A tryptophan on one of the target's helices lay at the binding site, in the company of other aromatic side chains, a stretch of strand and several loops. The target was the ATP-binding protein of an ABC transporter from Pseudomonadota, or possibly one domain of it, and its partner was a 78-residue minibinder. All structures and outcomes here were computed, and none was tested by experiment.

Target sequence: MHALGPVDLTLNQGEFFSIVGPSGCGKSTLLDLLAGLSKPSSGSVEFEGRAVDGVPDGIGVVFQEDATFPWLTVRENIAFGLRWNGVDGAEVQRRVDYAIGFMGLRDFAKAYPSQLSGGMRQRVCIARTLVTRPRLILLDEPFGALDQQTRLLMGDELLRLWRETSATVLLITHALVEAAMLSDRVGVMSARPGMFIDFVETGWERERDSRVVSTPHFGEINARLWDKLRIESMKSMPAADAGMGAAGNSNPEARAHAAGHVRGSGN

Starting binder sequence: MEVKEFIKTLKNTLRQFMIYYKNSGKDEKAYRKPLREVIREVKGYVNQNNMKFNIEELVEPFPDKKEKKIVIEILEEQ

The binder presented two helices. The first ran past target Val61, Phe63 and the loop from Glu65 to Phe69, while the second lay against target Trp71, Phe80 and Trp84. Each mutant was made from, and compared with, the best design so far, called the parent sequence.

Changing glutamine 16 to histidine, in the binder's first helix, was predicted to be neutral. Gln16 had hydrogen-bonded to the backbone of target Val61 and rested against Phe63. The histidine instead bonded to target Asp66 and touched Phe69, apparently trading one set of contacts for another of similar worth.

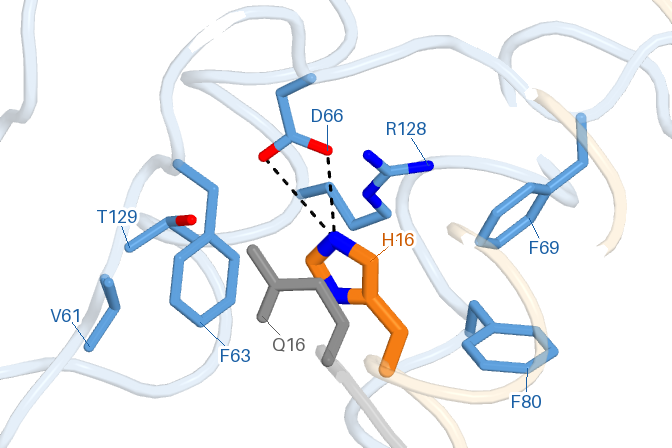
Binder glutamine 16 to histidine near target Val61, Phe63, Asp66 and Phe69, with the old side chain gray, the new one orange and target residues blue. Throughout, dashed lines are the polar contacts of just the one model drawn; the description keeps to bonds found in a majority of the models.

Serine 24 to tyrosine, farther along that helix, was also predicted to be neutral. The serine had only grazed target Trp84, and the larger ring reached target Asn85 with no evident benefit.

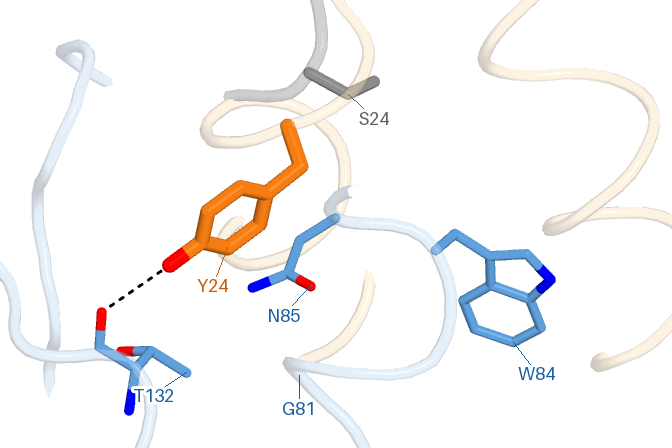
Binder serine 24 to tyrosine beside target Trp84 and Asn85.

For lysine 8 to glutamine, the prediction was again neutral. The first-helix lysine had formed a salt bridge with target Glu65, whereas glutamine stayed in contact without the charge. The ion pair therefore seemed dispensable.

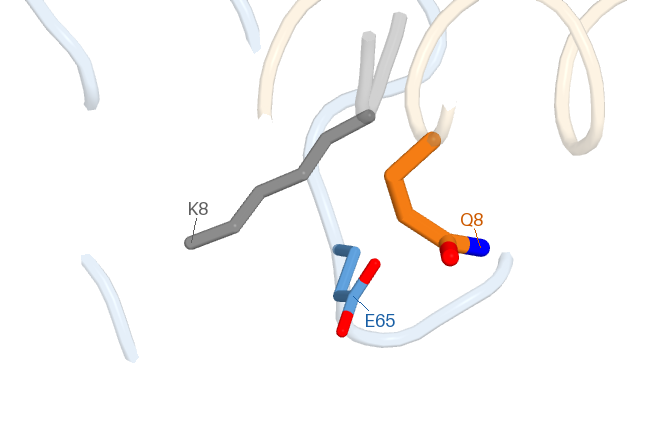
Binder lysine 8 to glutamine beside target Glu65.

Replacing asparagine 23 with serine, late in the first helix, was predicted to be beneficial. Asn23 had brushed the target loop from Val55 to Gly58. Ser23 made a backbone-to-backbone hydrogen bond with target Gly58 and settled against Ile59, probably because a smaller side chain let the main chains approach. This mutant became the parent sequence.

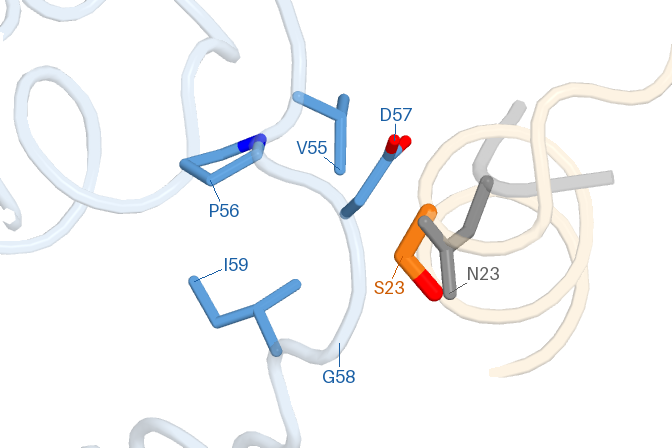
Binder asparagine 23 to serine near target Val55 through Ile59.

In the second helix, glutamate 37 to leucine was predicted to be strongly deleterious. The glutamate had hydrogen-bonded to target Trp84, which leucine's side chain cannot do. The mutant could not be placed reliably on the target, however, so the cause remained uncertain.

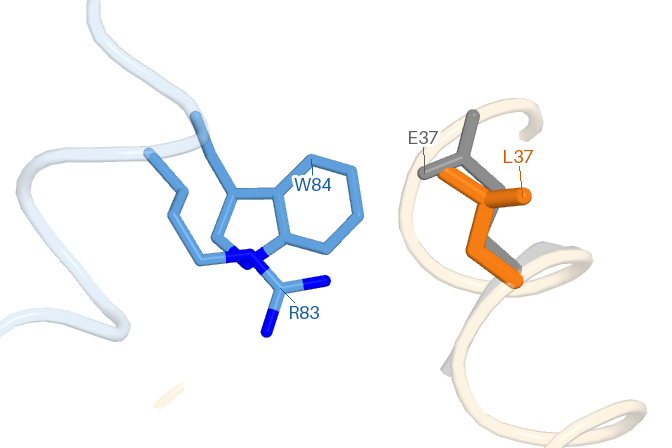
Binder glutamate 37 to leucine near target Arg83 and Trp84.

A turn farther on, glutamate 41 to lysine was predicted to be deleterious. Glu41 had lain against target Trp71, hydrogen-bonded to it and formed a salt bridge with Arg83. Lysine kept only the packing, and binder Glu37 also lost its bond to target Trp84. A positive charge presumably suited the neighborhood of the arginine poorly.

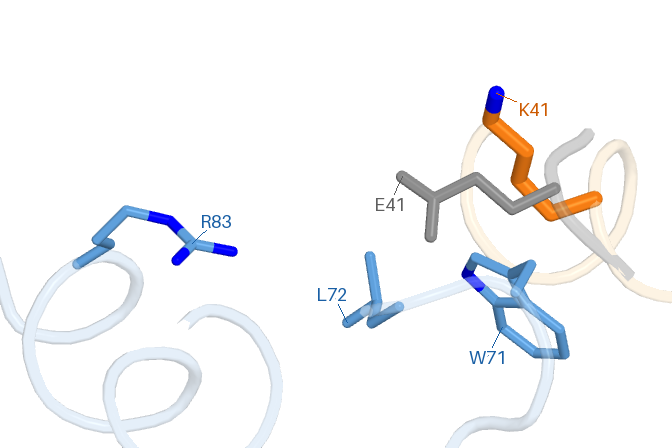
Binder glutamate 41 to lysine near target Trp71 and Arg83.

A strongly deleterious effect was predicted for valine 38 to glutamine, also in the second helix. The valine had nestled against target Phe80 and Trp84, and the mutant yielded no trustworthy complex. A longer, polar side chain was probably hard to bury among these rings.

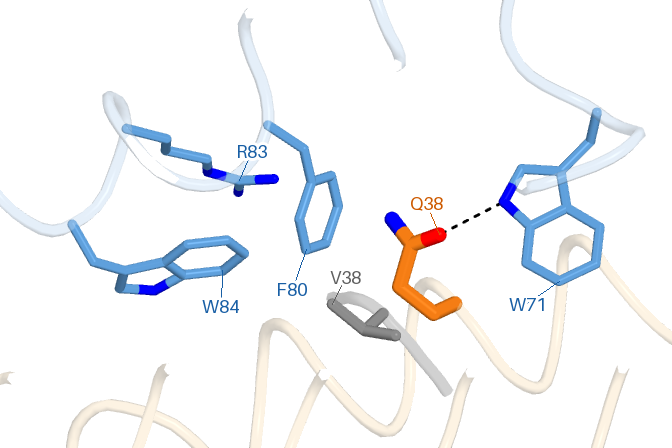
Binder valine 38 to glutamine near target Phe80 and Trp84.

The next mutant combined glutamate 37 to isoleucine with glutamate 41 to aspartate, and was predicted to be strongly deleterious. The glutamates had supplied hydrogen bonds to target Trp84 and Trp71, respectively. Isoleucine lacks a polar group and aspartate has a shorter reach, but no reliable binding mode emerged, and neither substitution could be blamed alone.

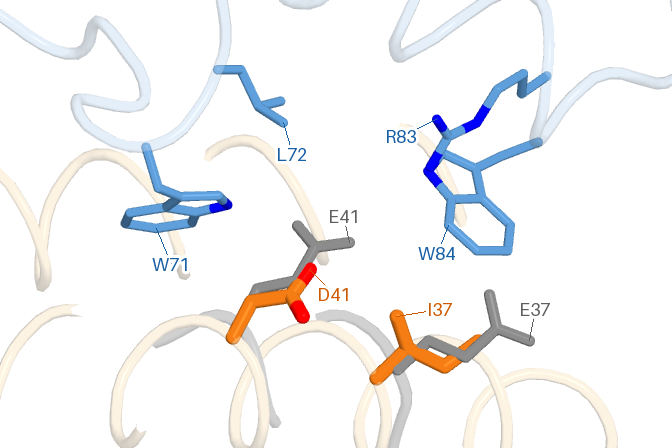
Binder glutamate 37 to isoleucine and glutamate 41 to aspartate near target Trp71, Arg83 and Trp84.

Together, glutamine 16 to tryptophan and tyrosine 31 to leucine were predicted to be beneficial. Trp16 kept the hydrogen bond to the backbone of target Val61, added one to Thr129, and fitted against Val61, Phe63, Gly81 and Arg128. Position 31, in the binder's second helix, made no lasting target contact before or after. The broad indole, which can both fill space and donate a hydrogen bond, was the likelier contributor, although it was not tested alone. Both substitutions entered the parent sequence.

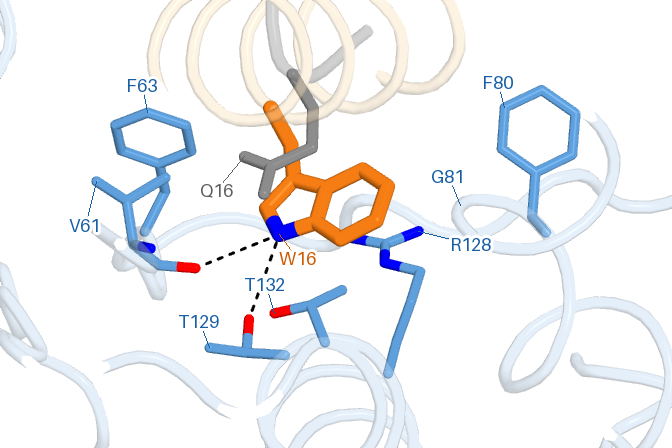
Binder glutamine 16 to tryptophan among target Val61, Phe63, Gly81, Arg128 and Thr129.

Glutamate 37 to phenylalanine was predicted to be neutral. In this parent sequence, Glu37 had a salt bridge to target Arg83 as well as its bond to Trp84. Phenylalanine gave up both but lay against target Phe80, Arg83 and Trp84. Aromatic packing may have compensated in a way that leucine's could not, though the parent sequence had changed between those mutants.

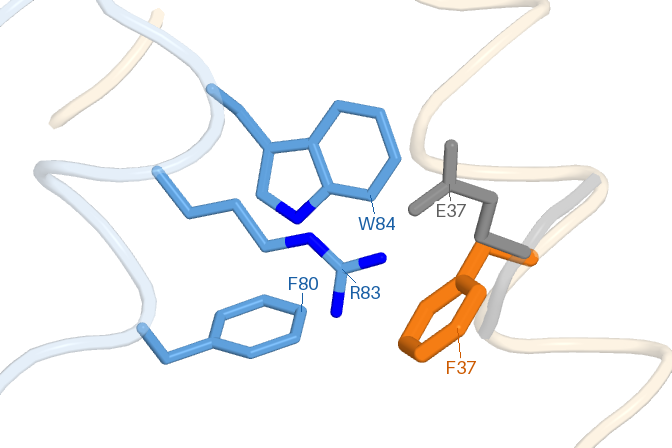
Binder glutamate 37 to phenylalanine near target Phe80, Arg83 and Trp84.

The substitution of proline 34 to isoleucine, in the second helix, was predicted to be beneficial. Both residues rested on target Trp84, so that contact did not explain the gain, but removing a proline may have steadied the helix. Elsewhere, binder Asn12 gained a bond to the backbone of target Glu65, while binder Trp16 lost its bond to target Val61. Ile34 was carried forward.

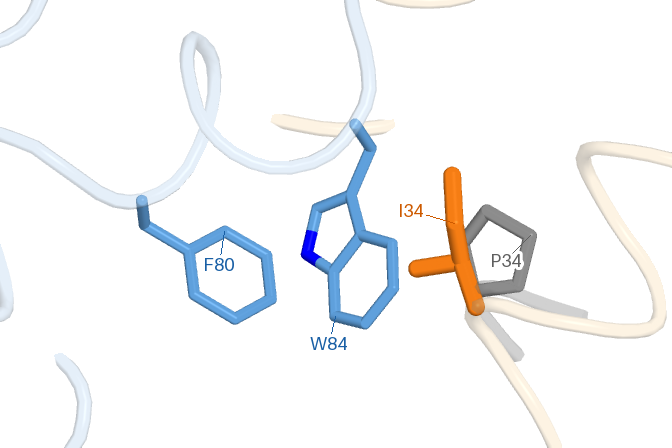
Binder proline 34 to isoleucine near target Phe80 and Trp84.

Tyrosine 45 to phenylalanine, later in the same helix, was neutral in the prediction. Either ring lay against target Pro70 and Trp71, suggesting that the hydroxyl contributed little.

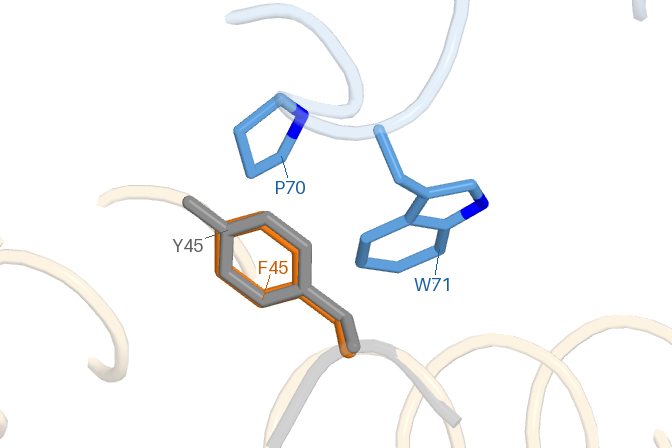
Binder tyrosine 45 to phenylalanine beside target Pro70 and Trp71.

Back in the first helix, isoleucine 19 to tryptophan was predicted to be strongly deleterious. Ile19 had sat among target Leu37, Val61 and Phe63. Tryptophan left Phe63, spread to target Ala35, Val55, Ile59 and Gly60, and bonded to the Ala35 backbone. Meanwhile, binder Trp16 and Asn12 lost their hydrogen bonds to target Thr129 and Glu65. Despite its wider contacts, the bulky ring may have pushed the helix out of position.

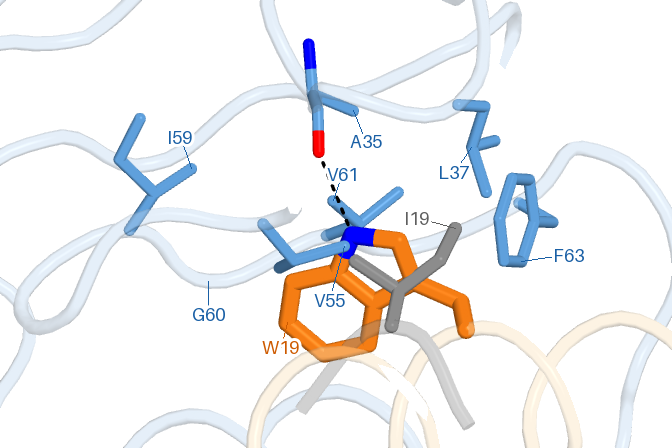
Binder isoleucine 19 to tryptophan among target Ala35, Leu37, Val55, Ile59, Val61 and Phe63.

Pairing arginine 15 to glutamine with tyrosine 45 to phenylalanine was predicted to be deleterious. Arg15, in the first helix, had lain along target Phe63 and bonded to the Glu65 backbone. The shorter glutamine lost that bond and scarcely reached Phe63, while Phe45 retained the contacts with target Pro70 and Trp71. Because Phe45 alone had been neutral, losing the arginine was the probable cause.

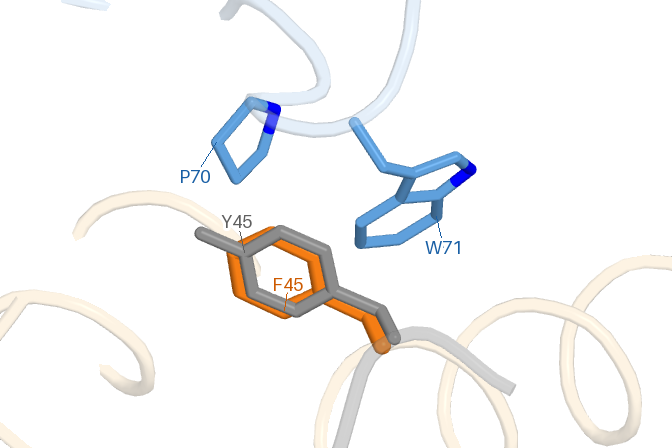
Binder tyrosine 45 to phenylalanine, one substitution of the pair, beside target Pro70 and Trp71.

Isoleucine 34 to methionine was predicted to be neutral. Methionine preserved the contact with target Trp84, consistent with a position that accepted different hydrophobic side chains but was less well served by proline.

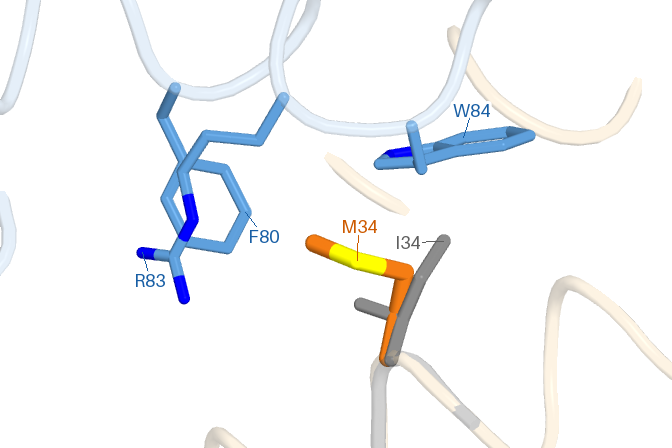
Binder isoleucine 34 to methionine near target Phe80, Arg83 and Trp84.

At the neighboring position, lysine 33 to arginine likewise gave a neutral prediction. The lysine had only skimmed target Trp84 and the arginine made no persistent target contact, so little seemed to depend on this side chain.

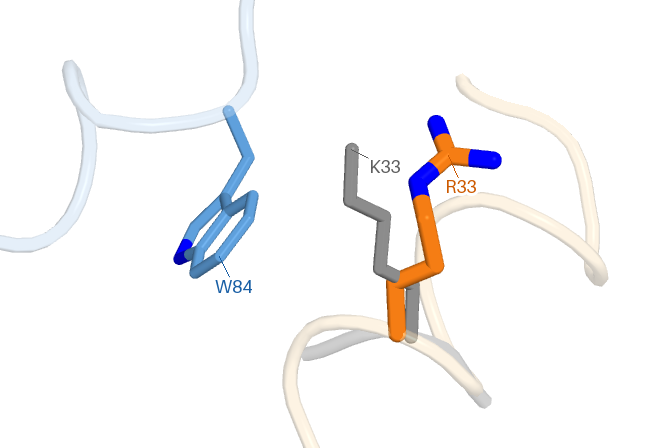
Binder lysine 33 to arginine near target Trp84.

The best design overall carried Trp16, Ser23, Leu31 and Ile34. It was predicted to be far better than the starting binder, and its interface was modelled with confidence.

Final binder sequence: MEVKEFIKTLKNTLRWFMIYYKSSGKDEKALRKILREVIREVKGYVNQNNMKFNIEELVEPFPDKKEKKIVIEILEEQ

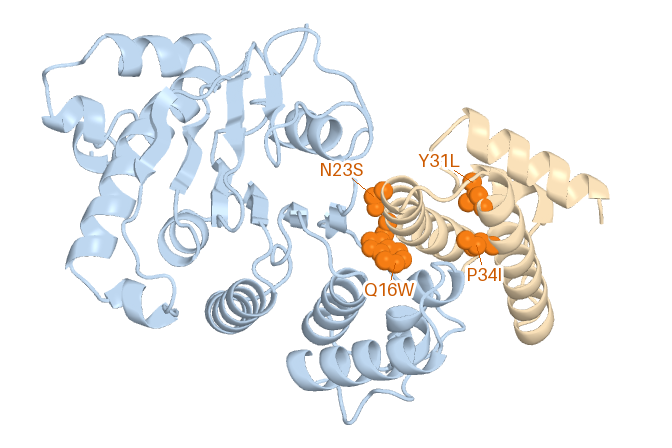
The final complex, with the target pale blue, the binder pale orange and side chains that differ from the start shown as orange spheres.

The predictions favored a binder that covered this target's aromatic surface with well-fitted hydrophobic side chains and anchored itself with hydrogen bonds. On the first helix, they favored arginine at 15 for target Phe63 and the Glu65 backbone, a compact isoleucine at 19 for target Leu37, Val61 and Phe63, and a small serine at 23 beside target Gly58 and Ile59. Tryptophan at 16, reaching target Arg128 and Thr129, was favored in combination with binder Leu31. On the second helix, they favored isoleucine or methionine at 34 against target Trp84, valine at 38 against Phe80, glutamate at 41 for Trp71, and an aromatic ring at 45 over Pro70 and Trp71. Binder position 37 accepted glutamate or phenylalanine, and positions 8, 24 and 33 tolerated the changes tried. The choices to avoid, by these predictions, were glutamine at 15 or 38, tryptophan's bulk at 19, proline at 34, leucine at 37, a positive charge at 41, and the pairing of Ile37 with Asp41.